# Reading a nanobody interface on a bacterial DinB protein

The target is a bacterial DinB superfamily protein, or possibly one domain of it. Its site combines helices and loops, mixing aromatic side chains with polar and positively charged ones.

Target sequence: MPRPKTKTELLSQSTENLDKLNGLINSLSLEEQLRDFETPTMNRNIRDVLAHLHHWHLMFLGWYTEGMDGGRPAIPAKGYNWRTLPDLNREIWKKYQDHSLESIRKAFSNSHAEVTNLVQHHSQEELFERKRYAWTGNNAMAAYIIGVLSSHYVWALKLIKKGKKQKKGGN

Starting nanobody: QVQLVESGGGLVQPGGRLRLSCAASGFIDYIFVMQWYRQSPGTERELVAAIATSIDNTDYGDSVKGRFTISRDNAKTTVYLEMNSLKPEDTATYYCSALDPEEEYWGRGTQVTVSS

The predicted pose of the binder on its target:
């Protein structure tokens, strides 16, 4: 799926990928939704994958709120940079281990709505002009939004499909 | 599936310059970071440089700051490492790496040798 270049494409691609993700999950029995992947990586199951997506929504919303208020948010997070992303993602994973799939699905749905509502309230230029805001540096705001919505959901779809496809008549 | 192919290594004199390339192929839409690591025999792999693929952010290992520059092409399919003021201690196998939110992908490496 090509990287969105307009507000309309960003919203439509994010909705399409969300619908694919929910459709995949809803096609599984509850038992299958809860079951760990047979050869898991760090994100062992659907709950872990959705919690990861949800937390990245919250991180973006935090950057946005602080940045639009004139602050300088630590991106991606305080004490982390893009090189240490695996360490950050492991800390995120730890944060949600006591949450149910049901509660995470609700939280993810709500945070998706928050980010997309934010997108709807901005013009094409506000989202896609590079260097428009101090907190985004040399980037467009949309670069960050694509990373937590449309592109991120493609990764989630691939991971869940891979985890479910490895059931081939053996253990 | 992401495949990474490094090129541009070779033999160079101290003070010299090299440019390494890493060509990425496969489904790369969700790769968020590409990196260069290096390793000499008997040592651990060491970060050289990292670049985000969707935003304009870079990071460098302390030993190469100011001498090496990581960059990427407009299509985001190739990442470069410009190496200037090379020293014998820069001698290593240089590896390209790509990260998605969970997995690391690695190339096979390219040799850089800095010797008179």
């Amino acid at each position: 799926m090509p990287r969105p270049k307009t507000k309309t494409e960003l919203l439509s691609q994010s909705t399409e990928n969300l619908d694919k993700l929910n459709g995949l999950i809803n096609s599984l029995s509850l038992e299958e939704q809860l079951r760990d992947f047979e050869t898991p990586t760090m994100n062992r199951n659907i709950r872990d994958v959705l919690a990861h997506l949800h937390h990245w929504h919250l991180m973006f919303l935090g950057w946005y709120t602080e940045g639009m208020d004139g602050g300088r948010p630590a991106i991606p997070a305080k004490g982390y940079n893009w090189r240490t992303l695996p360490d950050l993602n492991r800390e995120i994973w730890k944060k949600y281990q006591d949450h149910s799939l049901e509660s995470i699905r609700k939280a993810f749905s709500n945070s998706h709505a928050e980010v997309t509502n934010l997108v709807q309230h901005h013009s094409q230029e506000e989202l896609f002009e590079r260097k428009r805001y101090a907190w985004t540096g040399n980037n467009a705001m949309a670069a960050y939004i694509i990373g937590v919505l449309s592109s991120h959901y493609v990764w989630a779809l691939k991971l869940i499909k891979k985890g479910k496809k490895q059931k081939k008549g053996g253990n | 599936q992401v495949q990474l192919v490094e090129s541009g290594g070779g033999l160079v004199q101290p003070g010299g310059r090299l440019r390494l390339s890493c060509a990425a192929s496969g489904f790369i839409d969700y790769i968020f970071v590409m990196q260069w690591y290096r390793q000499s025999p008997g040592t651990e792999r060491e970060l050289v440089a990292a670049i985000a693929t969707s935003i304009d952010n870079t990071d460098y290992g302390d030993s190469v700051k100011g001498r090496f520059t990581i960059s990427r092409d407009n299509a985001k399919t190739t990442v470069y490492l410009e190496m200037n003021s090379l020293k014998p201690e820069d001698t290593a196998t240089y590896y390209c790496s790509a990260l998605d939110p969970e997995e690391e992908y690695w190339g096979r490496g390219t040799q850089v040798t800095v010797s008179s």

Numbering runs sequentially along each chain, not by an antibody scheme. All structures and binding effects here are computed, and none has been tested experimentally. Each design alters the working design, the best so far.

## 1. D100E

Q: The binder's Asp100, in CDR3, rests against the target's Trp155. What does a longer acid do?

A: Predicted affinity stays about level, so the change is not kept. Glu100 only grazes Trp155, suggesting that this contact matters little.

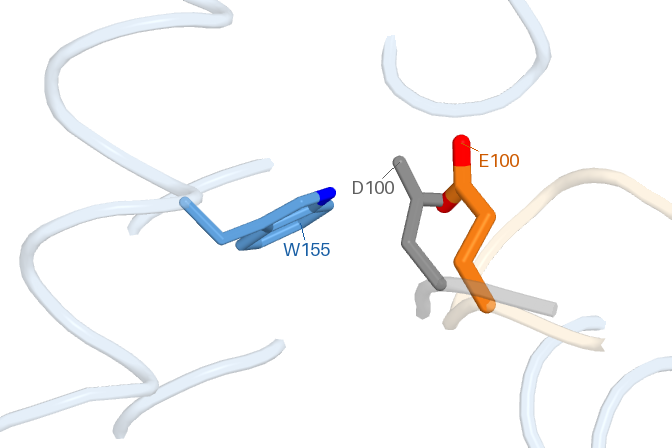
D100E beside Trp155, with the old side chain gray, the new one orange and target residues blue. In every panel, a dashed line is a polar contact in that particular model; the discussion ignores those that don't recur across predictions.

## 2. E102D and Y105L

Q: In CDR3, Glu102 hydrogen-bonds to the target's Thr41, Met42 and Asn43, while Tyr105 brushes its Lys158. What if both shrink?

A: The modelled interface improves, and this becomes the working design. Asp102 gives up Met42 but keeps its bonds to Thr41 and Asn43 and now touches the target's Trp155. Leu105 makes no lasting contact. The shorter acid may fit this loop more snugly, though neither change is tried alone.

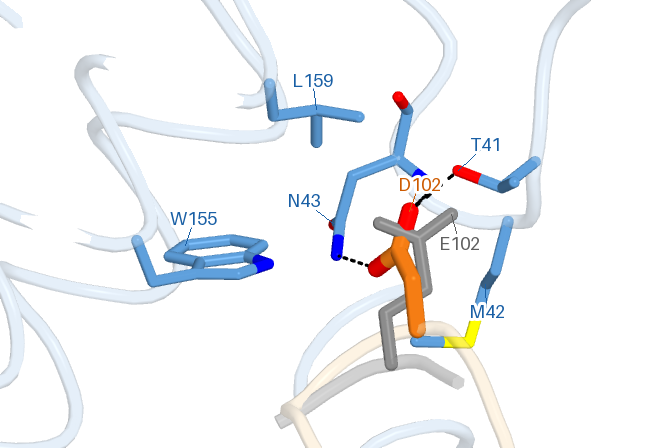
E102D with the target's Thr41, Met42, Asn43 and Trp155.

## 3. D29K and D102Y

Q: CDR1's Asp29 skims the target's Met1, Ser151 and Val154, and Asp102 bonds to its Thr41 and Asn43. Can lysine and tyrosine stand in?

A: By the model, this design is far less likely to bind, and it is dropped. No reliable pose emerges. Tyrosine may crowd the polar loop, but the charge reversal at 29 could also contribute.

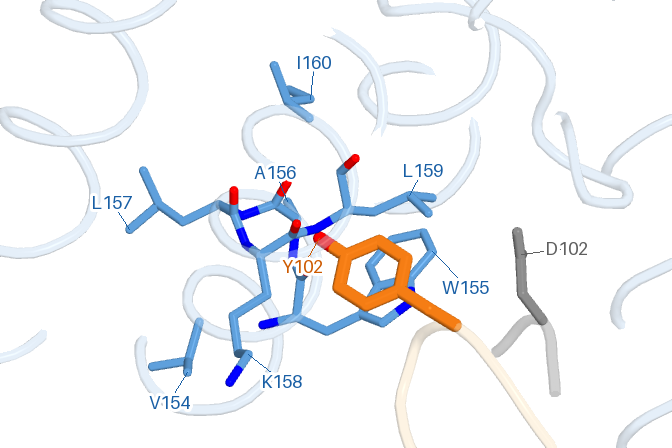
D102Y laid onto the earlier pose, near the target's Trp155, Lys158 and Leu159.

## 4. D59G and D102L

Q: CDR2's Asp59 forms a salt bridge with the target's Arg83, and Asp102 holds its Thr41–Asn43 loop. What happens without these acids?

A: Predicted affinity falls sharply, and the pair is discarded. The model cannot place the binder with confidence. Neither new residue offers side-chain hydrogen bonds, so either loss could matter.

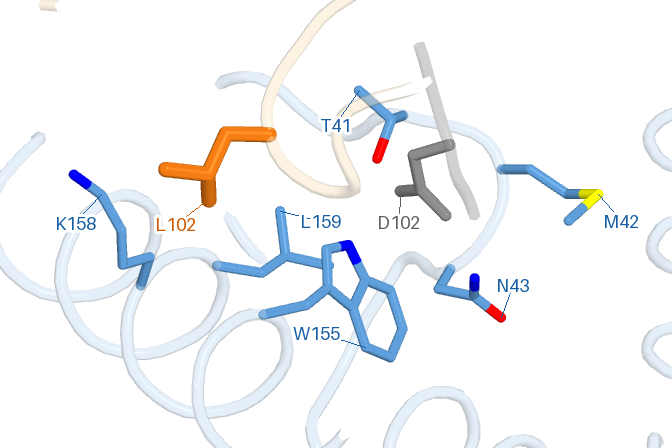
D102L laid onto the earlier pose, near the target's Thr41, Asn43 and Trp155.

## 5. S54G

Q: CDR2's Ser54 hydrogen-bonds through its backbone to the target's Arg3. Does its side chain matter?

A: The change is predicted to be harmless, without earning a place. Gly54 makes the same bond, which presumably needs only the backbone.

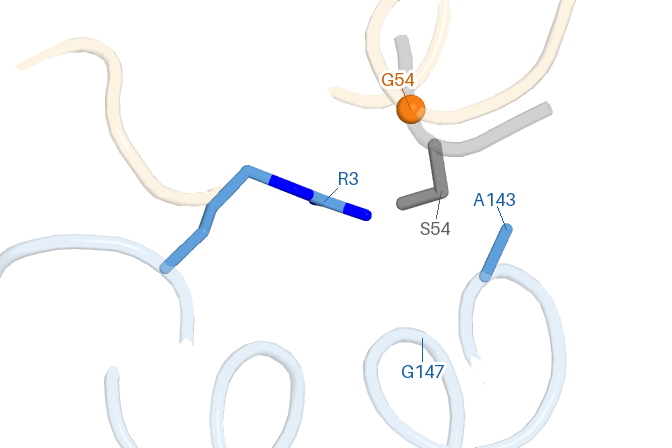
S54G with the target's Arg3, Ala143 and Gly147.

## 6. T53W and D102L

Q: CDR2's Thr53 lightly touches the target's Arg3, while Asp102 bonds to its Thr41 and Asn43. How do hydrophobic replacements fare?

A: They are expected to hurt badly and are rejected. Again there is no dependable pose. The recurring loss of Asp102 is suspect, although tryptophan's bulk cannot be excluded.

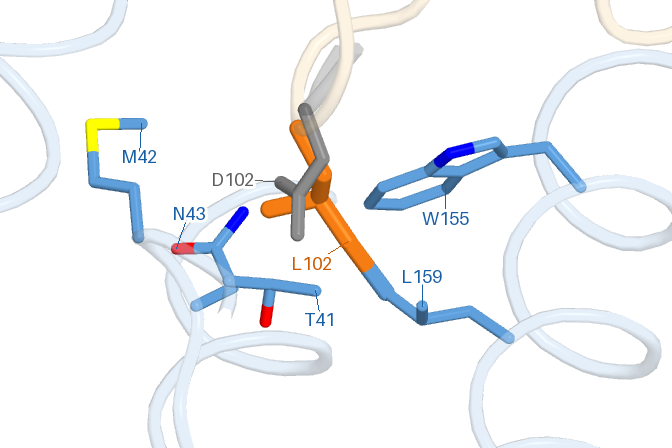
D102L near the target's Thr41, Met42, Asn43 and Trp155.

## 7. Y30K and D102N

Q: CDR1's Tyr30 lies against the target's Trp155 and Lys158, and Asp102 engages its Thr41 and Asn43. What about lysine and a neutral amide?

A: The modelled interface deteriorates severely, so the working design stands. The binder's placement is uncertain. Asparagine keeps aspartate's shape, hinting that charge matters, but Lys30 also removes a ring and may repel Lys158.

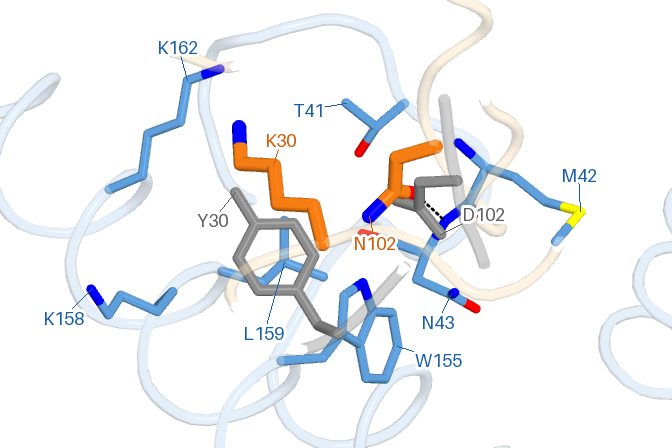
D102N and Y30K with the target's Thr41, Asn43, Trp155 and Lys158.

## 8. T53I and D59E

Q: The binder's Thr53 grazes the target's Arg3, and its Asp59 pairs with the target's Arg83. What follows from slightly larger side chains?

A: Predicted affinity hardly moves, and neither is retained. Ile53 has no persistent contact, while Glu59 leans on the target's Asn81 and Arg83 without the salt bridge. A new hydrogen bond from the binder's Tyr30 to the target's Lys158 may compensate.

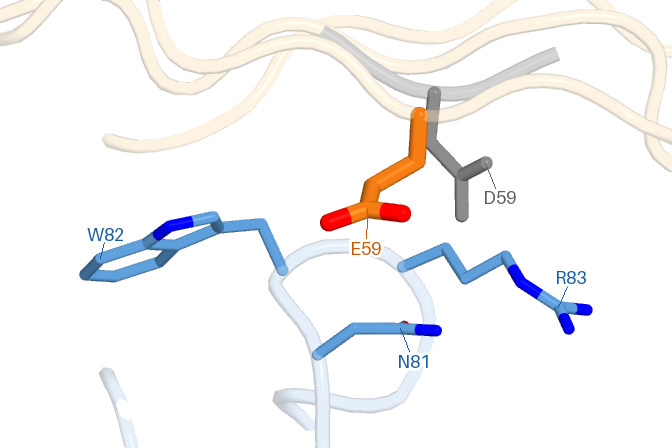
D59E with the target's Asn81, Trp82 and Arg83.

## 9. N57W

Q: CDR2's Asn57 just reaches the target's Trp82. What does a large ring do here?

A: It is predicted to be helpful and joins the working design. Trp57 spreads across the target's Asn81, Trp82 and Arg83, and the binder's Asp56 gains a hydrogen bond to the target's Asn138. The broad indole probably covers loop surface that asparagine leaves exposed.

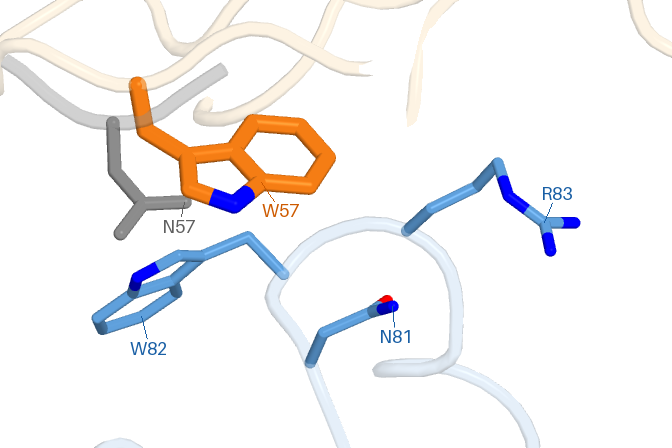
N57W with the target's Asn81, Trp82 and Arg83.

## 10. I55E and L99P

Q: CDR2's Ile55 nestles among the target's Trp82, Asn139, Ala143 and Tyr144, and CDR3's Leu99 meets its Arg83 and Pro86. Will glutamate and proline serve?

A: Predicted affinity falls, and both are set aside. The pose shifts, leaving Glu55 only a faint touch on the target's Asn138, while Pro99 keeps Pro86. A charge probably suits that largely hydrophobic patch poorly, though proline may also distort CDR3.

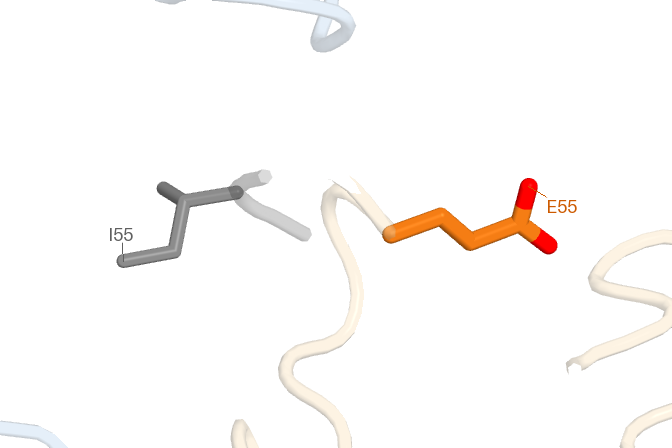
I55E, with the old binder laid onto the new pose and no target residue near enough to draw.

## 11. F32R and S54G

Q: CDR1's Phe32 touches the target's Leu85, and Ser54 bonds to its Arg3. What do arginine and glycine bring?

A: This design is more likely to bind, by the model, and both changes carry forward. Arg32 keeps Leu85, reaches the target's His152, and hydrogen-bonds to its Ser151 and Gly147 backbone. Gly54 holds Arg3 through the backbone. Since S54G alone made little difference earlier, arginine's reach and polar tip are the likelier cause.

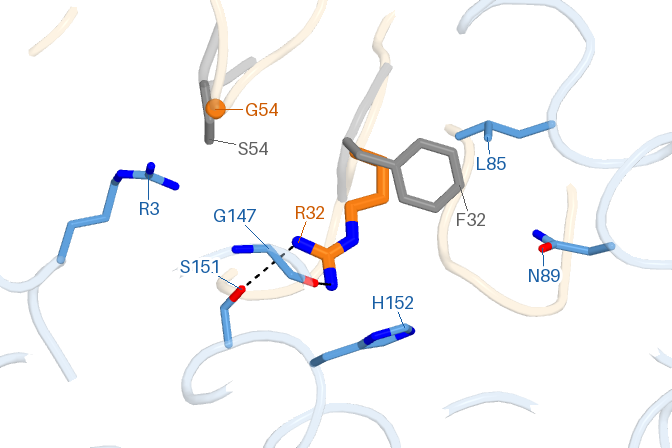
F32R and S54G with the target's Arg3, Leu85, Gly147, Ser151 and His152.

## 12. W57D and D102S

Q: The binder's Trp57 covers the target's Asn81–Arg83, and its Asp102 bonds to the target's Thr41 and Asn43. Are small polar residues enough?

A: The pair is predicted to be very harmful and is abandoned. Asp57 hydrogen-bonds to Trp82 but loses its neighbors, and Ser102 makes only glancing contacts. Both losses plausibly contribute.

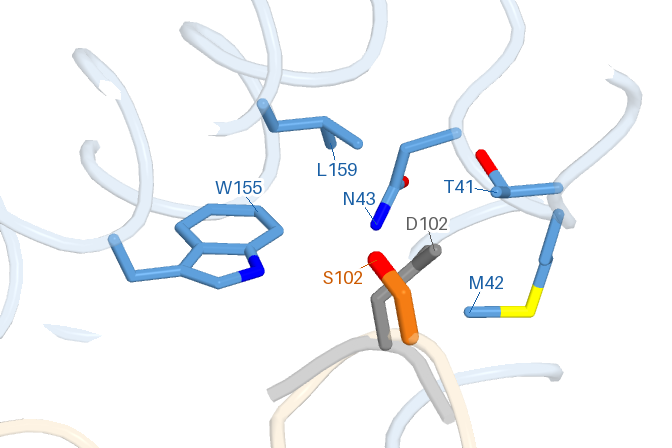
D102S with the target's Thr41, Asn43, Trp155 and Leu159.

## 13. F27D and L99R

Q: CDR1's Phe27 rests on the target's Lys158, and Leu99 on its Pro86. What if both become charged?

A: The modelled interface is about as good, so the working design stays. Asp27 merely brushes the target's Val154, while Arg99 adds hydrogen bonds to the backbone of its Trp82 and Arg83. The binder's Pro101 loses its bond to the target's Asn89, so gains and losses may cancel.

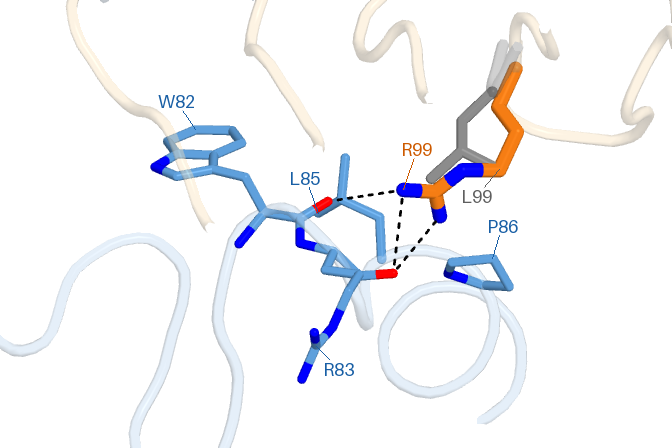
L99R with the target's Trp82, Arg83 and Pro86.

## 14. D56E

Q: CDR2's Asp56 hydrogen-bonds to the target's Asn138 and, through its backbone, to Asn139. Does length matter?

A: Glutamate is expected neither to help nor to hurt, and is not adopted. It keeps the backbone bond but leaves Asn138, a contact that seems dispensable.

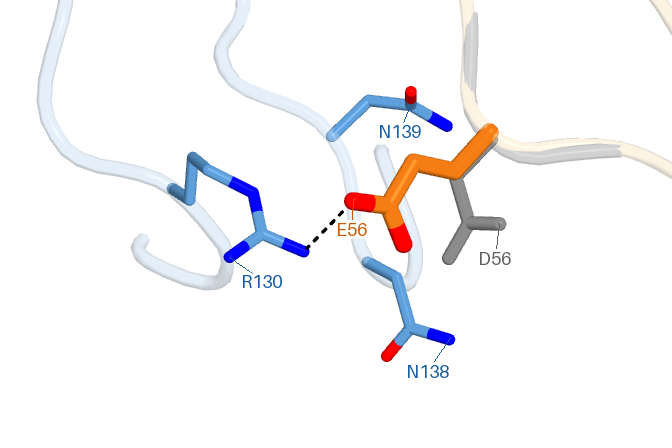
D56E with the target's Arg130, Asn138 and Asn139.

## 15. D29N and W57I

Q: The binder's Asp29 now bonds to the target's Met1 backbone, and its Trp57 spans the target's Asn81–Arg83. How do asparagine and isoleucine compare?

A: Predicted affinity falls steeply, and neither is kept. Asn29 has no stable partner, Ile57 reaches only Trp82, and the binder's Arg32 loses its bond to the target's Ser151. Position 57 seems to need breadth as well as hydrophobicity, though D29N may share responsibility.

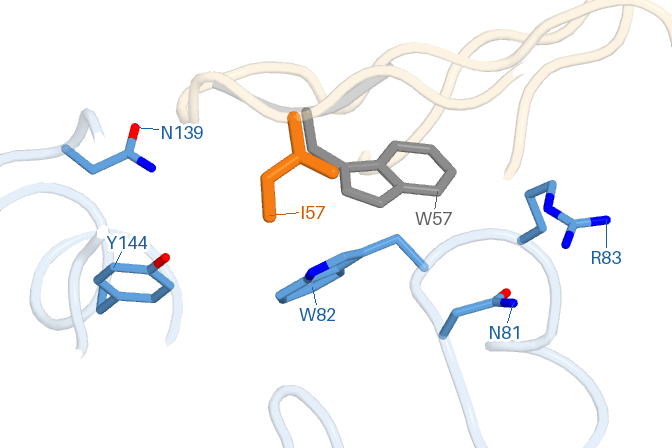
W57I with the target's Asn81, Trp82 and Arg83.

## 16. E103Q

Q: CDR3's Glu103 sits against the target's Thr41. Is its charge needed?

A: Removing it is predicted to be harmless, but the working design is unchanged. Gln103 makes the same contact, which apparently depends little on charge.

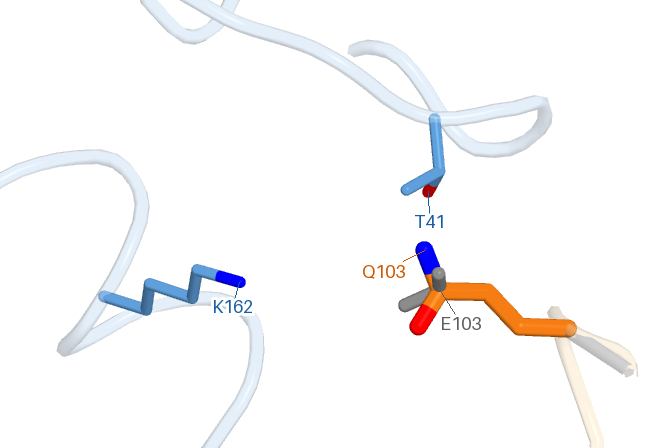
E103Q with the target's Thr41 and Lys162.

## 17. F27L and G54F

Q: The binder's Phe27 touches the target's Lys158, and its Gly54 backbone bonds to the target's Arg3. What if one loses a ring and the other gains one?

A: Predicted affinity is essentially unchanged, and the pair is left out. Both contacts persist. Phe54 also meets the target's Trp82, perhaps offset by the binder's Ile55 losing touch with the target's Ala143.

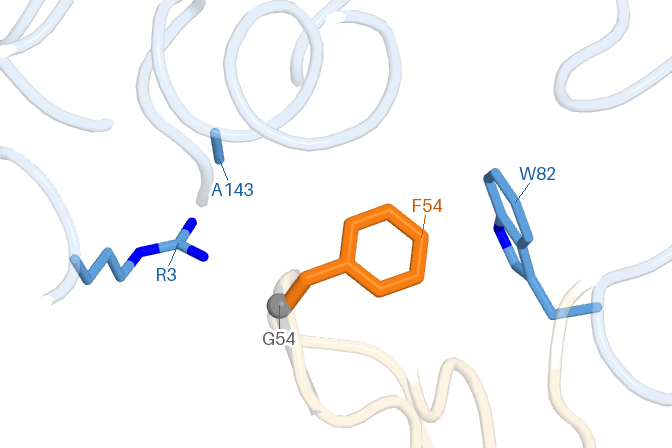
G54F with the target's Arg3, Trp82 and Ala143.

## What this target wants

The best design is design 11, carrying F32R, S54G, N57W, E102D and Y105L. Its interface is confidently modelled, and its predicted affinity is far above the starting nanobody's.

Final nanobody: QVQLVESGGGLVQPGGRLRLSCAASGFIDYIRVMQWYRQSPGTERELVAAIATGIDWTDYGDSVKGRFTISRDNAKTTVYLEMNSLKPEDTATYYCSALDPDEELWGRGTQVTVSS

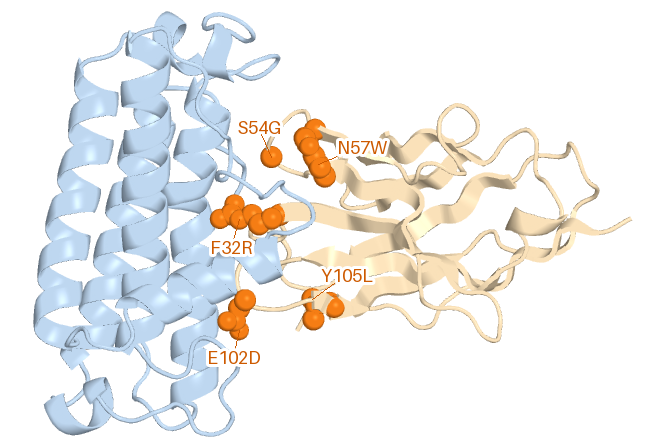
The whole final complex, with the target pale blue, the binder pale orange and side chains that differ from the start as orange spheres.

The predictions favor an acid at binder position 102, probably aspartate, facing the target's Thr41 and Asn43. They favor a broad aromatic at 57 over its Asn81–Arg83 loop, and arginine at 32 reaching its Gly147 and Ser151. Hydrophobic Ile55 appears suited to the patch around the target's Trp82 and Tyr144, while the binder's Tyr30 and Pro101 pack against the target's Trp155.

Binder positions 27, 54, 56, 100 and 103 tolerate the replacements tried. The predictions argue against removing the acid at 102, shrinking 57 or charging 55, although each of those warnings comes from paired changes.